Nanobody variants against a DUF5615 domain-containing protein

The target is a DUF5615 domain-containing protein from Halobacteria.

Target sequence: MSTGLYCDESIWTPVADGLRRRGWTVHTAREEETLGDPDREQLRYAIENDWTPLMFDDDFLSLVEGDGLDHYGAIYVRQSGRKIGDVVKAVDSHLQDRADDDTSIHYL

Starting nanobody (VHH), numbered sequentially along the chain: QLQLVESGGGLVQAGGSMRLSCAASRNISNFAMGWHRQAPGKQRELVAKIQYGRPTYADSVKGRFTISRDNTKNTVYLQMNSLKVEDTAVYYCAAQEGSKVEIYWGQGTQVTVSS

Backbone model:
Amino acid sequence: MSTGLYCDESIWTPVADGLRRRGWTVHTAREEETLGDPDREQLRYAIENDWTPLMFDDDFLSLVEGDGLDHYGAIYVRQSGRKIGDVVKAVDSHLQDRADDDTSIHYL
Amino acid sequence: QLQLVESGGGLVQAGGSMRLSCAASRNISNFAMGWHRQAPGKQRELVAKIQYGRPTYADSVKGRFTISRDNTKNTVYLQMNSLKVEDTAVYYCAAQEGSKVEIYWGQGTQVTVSS
């Protein structure tokens, strides 16, 4: 199944792990061997695999907001100043409520 | 829990048309929905899906099959036109909440295309 979240290197590993424990399919740049690729290429790779980018990086966010690249939705979530469990809960709650045809950018 | 029940299968002559329905036990607006099929002795294969609000199709059915959904009726449809003997299979409705590992399956409905 080609589905899931795509986490760039800015995502704390315990956040990715926490989402997996809640039943979400998570792909990371490290696991996909896209670490070090240009941000635009990483975003295109995620979109081509029908994955939703999960990001904490302003450079990635700028590409999603300001680029003409088609995407199927993206999630920006702040990690700074938050407990790992609270970040996981915020993303999990959003994903549980996300309509399939919601392809907008969500800021958590 | 999500329960899925397929209906509309049966016997049809080659060149004919048939419409399958899949009734869900609750709201499916958060779910990617799809149809798979399994012919005797073969692996189950994806036929059509709606994911991110967009339909996609297996190459073998493009232009002949149309998937649609009506979220107000919690129902997904597969319109099958220009049916071929090789379309004979058990057709299964599938639902997956976006990015979740778990997939919900119906019990299947038999489609038999005779020459």

All structures and effects on binding are computed, not measured by experiment.

(1) F31P+Y52W: a worse predicted binder than the starting design. In the binder's CDR2, Y52 lies against target D50 and Y72, hydrogen bonds to the D50 backbone and uses its own backbone to bond with target D100. Binder F31, in CDR1, only grazes D100. The mutant cannot be placed reliably on the target, and the effects of the two edits cannot be separated.

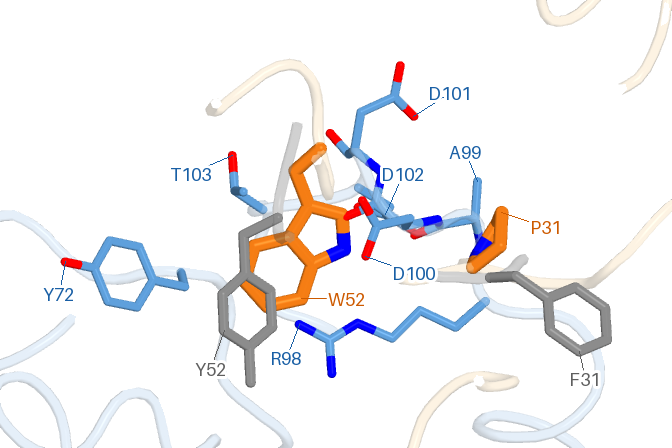
F31P+Y52W overlaid on the earlier pose near target Y72 and D100, with old side chains gray, new ones orange and target residues blue. Dashes in these pictures mark polar contacts in a single prediction; the text goes by what most predictions agree on, which may be fewer bonds.

(2) The predicted affinity of the R54F mutant, set against the starting design, comes out behind. R54, in the binder's CDR2, both rests on target Y72 and hydrogen bonds to it. A phenyl ring could offer packing but not the bond, which may explain the loss, although the mutant has no dependable pose to confirm this.

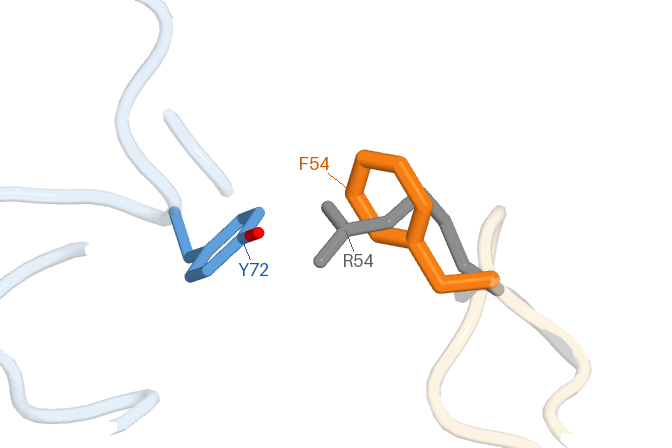
R54F overlaid on the earlier pose beside target Y72.

(3) Engineered into the starting design, R54W is predicted to loosen binding. Tryptophan can donate a hydrogen bond, but it lacks the charge and flexible reach of the arginine that meets target Y72. No reliable complex emerges, suggesting that a larger aromatic surface does not replace those properties.

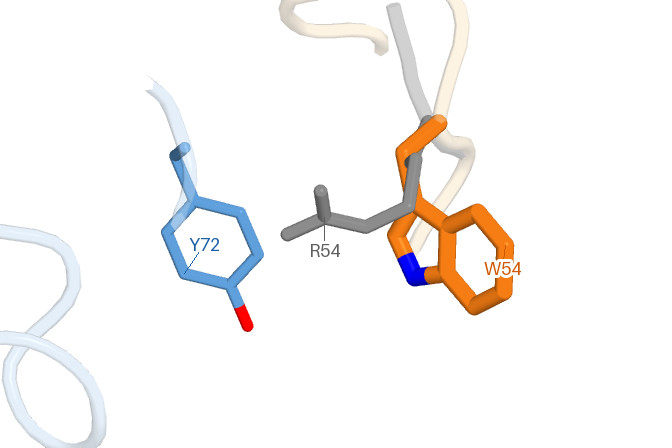
R54W superimposed on the earlier pose beside target Y72.

(4) Benchmarked against the starting design, N30R+E97F ranks lower for predicted binding. Binder N30 (CDR1) hydrogen bonds to the backbone of target Q96, while binder E97 (CDR3) skims L95 and Q96 in the same target helix. Both replacements add bulk and alter charge, but their placement is uncertain and neither can be blamed alone.

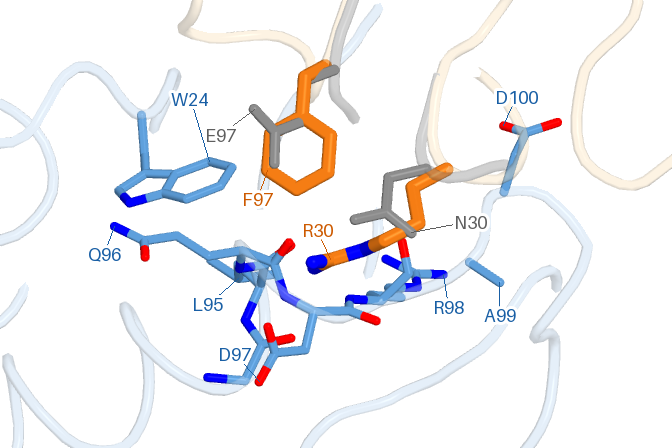
N30R+E97F overlaid on the earlier pose near target W24, L95 and Q96.

(5) Mutant S29Y shows a loss of predicted affinity. Binder S29, in CDR1, pairs backbone to backbone with target D100. Tyrosine could in principle keep that bond, so its bulk may be the difficulty, but the model yields no trustworthy contacts to test the idea.

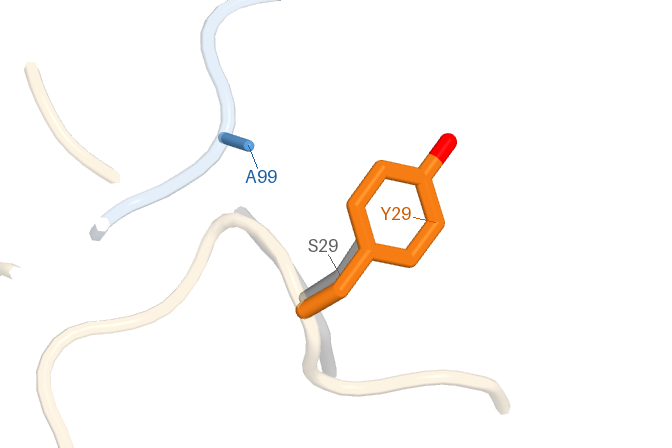
S29Y superimposed on the earlier pose beside target A99.

(6) In the N30R+Q51Y mutant, modelled binding is weaker than in the starting design. The edits replace two hydrogen-bonding amides: binder N30, which meets the backbone of target Q96, and binder Q51 (CDR2), which meets target T3. The binding mode becomes uncertain. N30R also appears in mutant 4, but neither mutant isolates it.

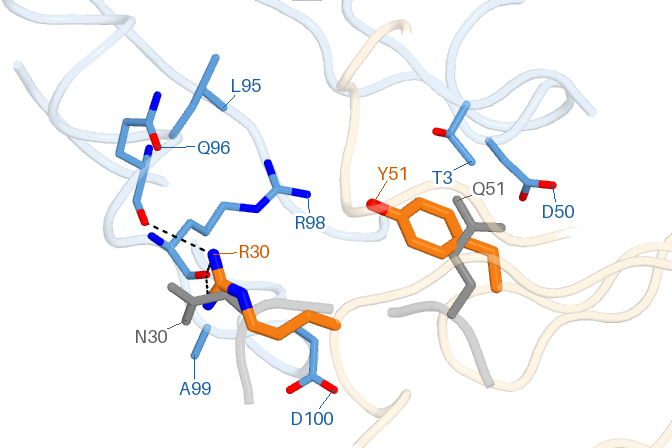
N30R+Q51Y with target T3, D50 and Q96.

(7) F31Y+G98P: a worse binder by prediction. Binder F31 sits at the edge of target D100, and binder G98 (CDR3) makes only glancing contact with target W24. Tyrosine adds a hydroxyl, and proline sharply restricts a flexible backbone. With no credible pose for the mutant, these faint contacts do not explain the result.

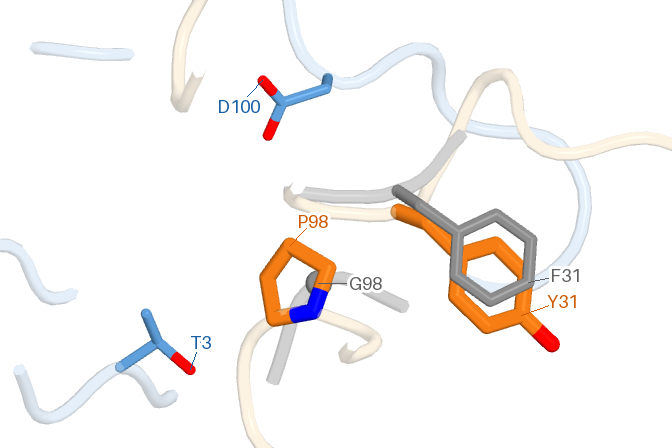
F31Y+G98P with target T3 and D100.

(8) The computed affinity of N30K, set against the starting design, comes out ahead. Lysine keeps the hydrogen bond that asparagine makes to the backbone of target Q96, and the binder's own Q96 gains packing against target T3. A flexible, positively charged donor may suit a backbone carbonyl at the end of a helix. N30K is carried forward in the best design so far.

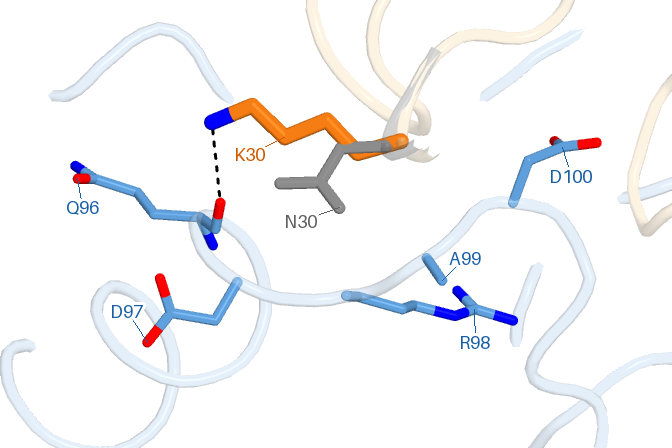
N30K with the target segment from Q96 to D100.

(9) Introduced into the best design so far, E97R is predicted to loosen binding greatly. Binder E97 only brushes target W24, L95 and Q96. Arginine reverses the charge and lengthens the side chain, and the nanobody no longer settles into a reliable position. The light original contacts do not account for so large a drop.

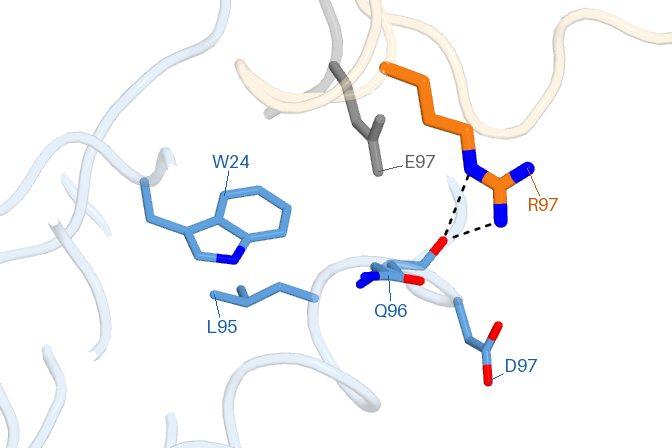
E97R with target W24, L95, Q96 and D97.

(10) Compared with the best design so far, R54N ranks lower for predicted binding. In this background, binder R54 forms a salt bridge with target D50 while lying against target Y72. Asparagine is polar but short and neutral, so it probably cannot fill both roles; its actual contacts are unresolved.

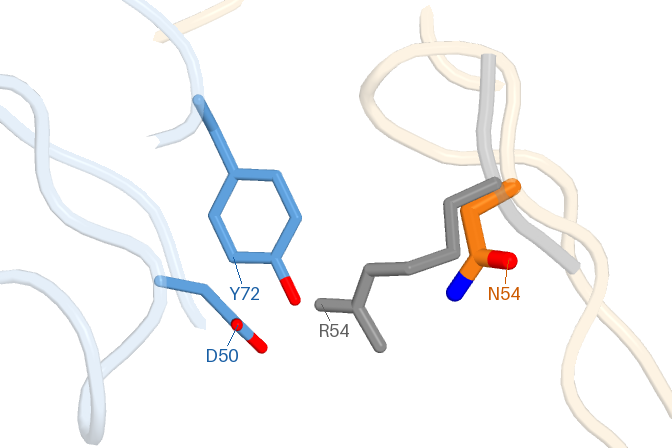
R54N with target D50 and Y72.

(11) Mutant V101P shows a large gain in predicted affinity. At this binder CDR3 position, valine and proline alike make only marginal contact with target G23 and T25. Elsewhere, binder Q96 shifts its packing from target T3 to M1, and binder S99 loses contact with target L5. These changes do not readily explain the gain; proline may instead hold the loop in a shape suited to the target. V101P is carried forward with N30K.

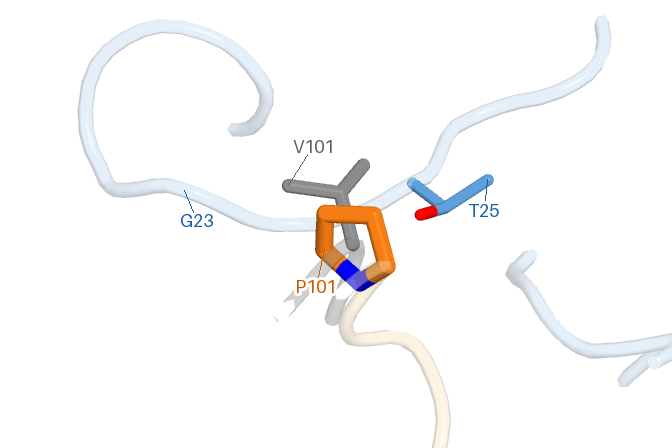
V101P with target G23 and T25.

(12) With E97R added to N30K+V101P, modelled binding is stronger than in the best design so far. Whereas binder E97 merely grazes target W24, arginine lies along target Q96 and hydrogen bonds to its backbone. Binder K100 also gains a hydrogen bond to the backbone of target R22 and packing against target G23. This mutant differs from mutant 9 only by V101P, which suggests that the proline sets up a loop conformation in which arginine is useful. E97R is carried forward.

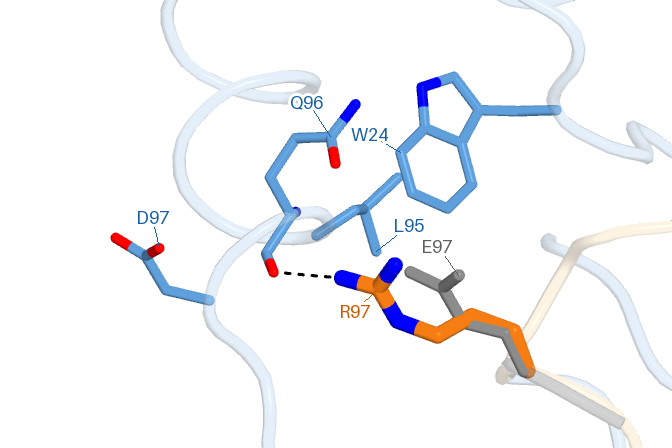
E97R beside target W24 and the segment from L95 to D97.

(13) F31Y+Y52E: a far worse predicted binder. Binder F31 still has little contact with target D100, whereas binder Y52 fits against target D50 and Y72. Glutamate removes that ring and would bring a negative charge close to target D50 and D100. Repulsion is plausible, but the pose is uncertain and F31Y may contribute.

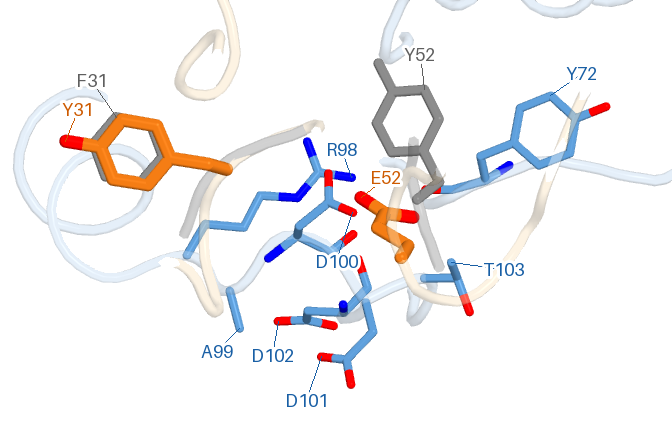
F31Y+Y52E overlaid on the earlier pose near target Y72 and D100.

(14) The predicted affinity of A95L+R97L comes out far behind that of the best design so far. In the binder's CDR3, A95 scarcely reaches target M1, while R97 packs and hydrogen bonds at target Q96. Leucine cannot make that side-chain bond and may be too bulky at position 95. No reliable complex is obtained, and the two effects remain entangled.

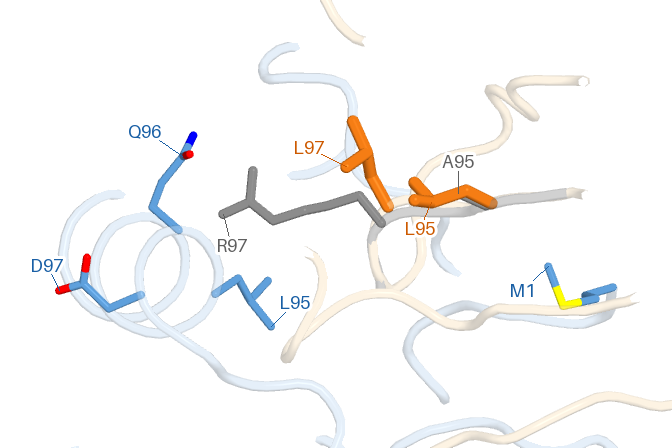
A95L+R97L overlaid on the earlier pose near target M1, L95 and Q96.

(15) Built into the best design so far, F31H is predicted to leave binding about the same. Histidine, like phenylalanine, only skims target D100, consistent with a minor interface role for this side chain. The salt bridge between binder R54 and target D50 disappears without an evident net cost. The edit is not kept.

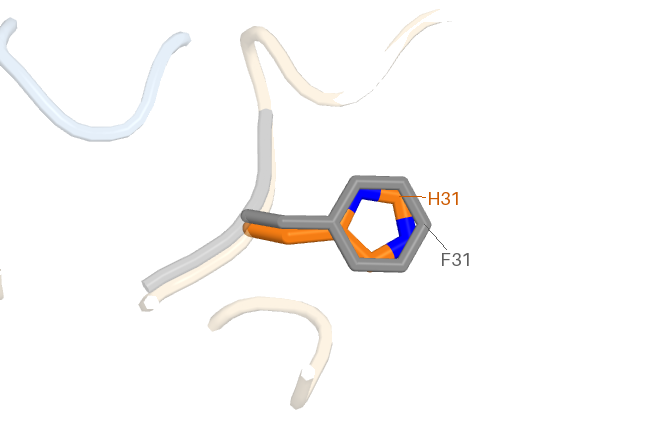
F31H, with no target residue near enough to be drawn.

(16) Benchmarked against the best design so far, K49A ranks lower for computed binding. Binder K49, in CDR2, rests against target M1 and forms a salt bridge with target D50. Alanine retains the M1 contact but loses the bridge, so this single edit points to the charge pair as the useful feature.

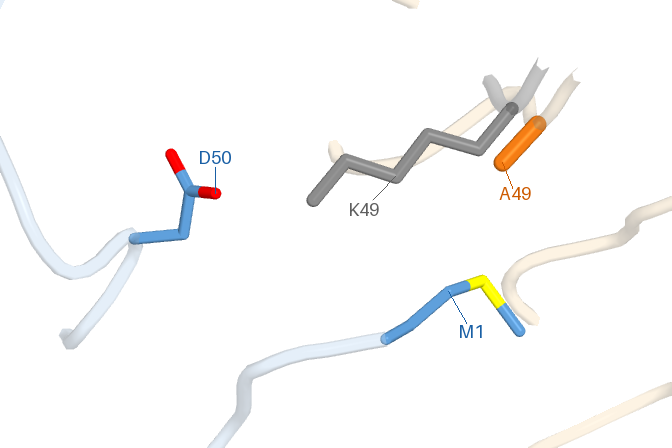
K49A with target M1 and D50.

(17) Mutant G98T+P101R shows a loss of predicted affinity. Binder G98 lightly touches target T3 and W24, and threonine there makes a new hydrogen bond to target D100. Arginine at binder position 101 stays as peripheral to target G23 and T25 as proline does. The contacts do not explain the loss; giving up the backbone preferences of glycine, proline or both may outweigh the added bond.

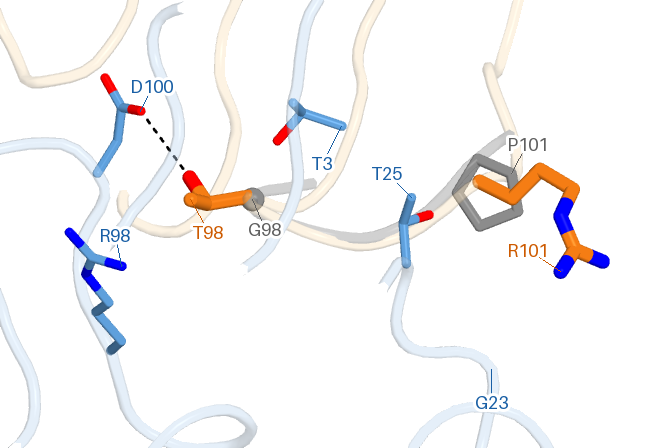
G98T+P101R with target T3, G23, T25 and D100.

(18) In the R54W mutant, expected binding is far weaker than in the best design so far. Here binder R54 combines a salt bridge to target D50 with a hydrogen bond and packing at target Y72. As in mutant 3, tryptophan gives no dependable pose, presumably because it cannot supply the same mix of charge and reach.

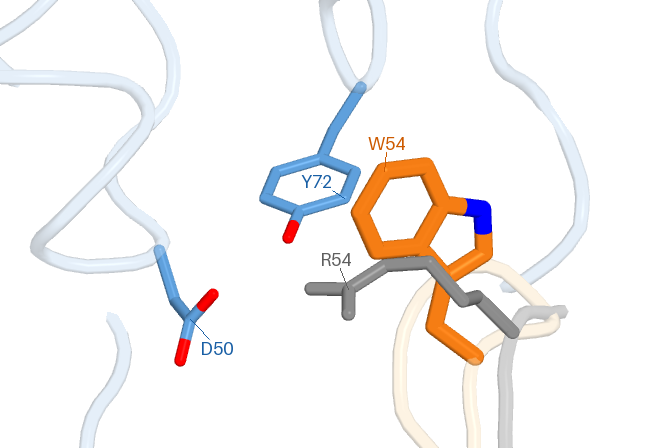
R54W with target D50 and Y72.

(19) Y52H+S99G: a better predicted binder. Histidine at binder position 52 preserves the packing against target D50 and Y72 and the hydrogen bonds involving target D50 and D100. In CDR3, glycine gives up serine's packing against target G4 and W24, keeps the backbone bonds to target T3 and T25, and adds a bond from its backbone to the T25 side chain. Binder Q51 also gains packing against target D50, while binder A32 loses contact with target M1. Smaller residues may let the loops seat more closely, though neither edit is tested alone. Both are kept.

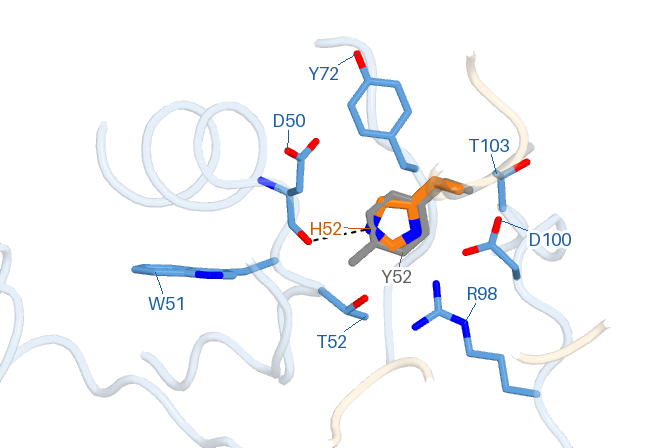
Y52H with target D50, Y72 and D100.

The best design overall is N30K+Y52H+E97R+S99G+V101P, which ranks far above the start for predicted binding and has a confidently modelled interface.

Final sequence: QLQLVESGGGLVQAGGSMRLSCAASRNISKFAMGWHRQAPGKQRELVAKIQHGRPTYADSVKGRFTISRDNTKNTVYLQMNSLKVEDTAVYYCAAQRGGKPEIYWGQGTQVTVSS

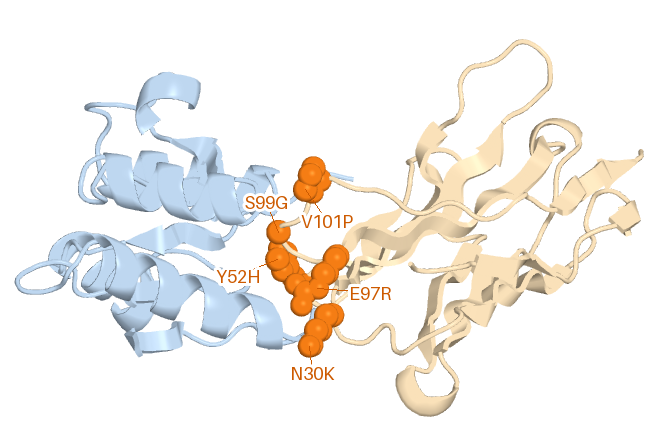
The whole final complex, with the target pale blue, the binder pale orange and side chains that differ from the start as orange spheres.

The predictions favor a binder that meets this target's acidic loops and exposed backbone with long, positively charged side chains. Binder K49 and R54 pair with target D50, and framework R69 pairs with target D100. Binder K30 and R97 donate hydrogen bonds to the target backbone around L95 and Q96, as binder K100 does at target R22. Binder position 52 suits a polar ring, histidine or tyrosine, against target D50 and Y72.

The predictions also favor small residues where the binder's backbone makes the contact: S29 and G53 at target D100, and G99 at target T3 and T25. Proline at binder position 101 brings a large predicted gain despite little contact, and R97 helps only in its presence. Edits to avoid are aromatic or short neutral replacements for binder R54, removal of the K49 charge and tyrosine at position 29. Tryptophan or glutamate at binder position 52 and replacements for G98 are also disfavored, though only on the evidence of paired edits.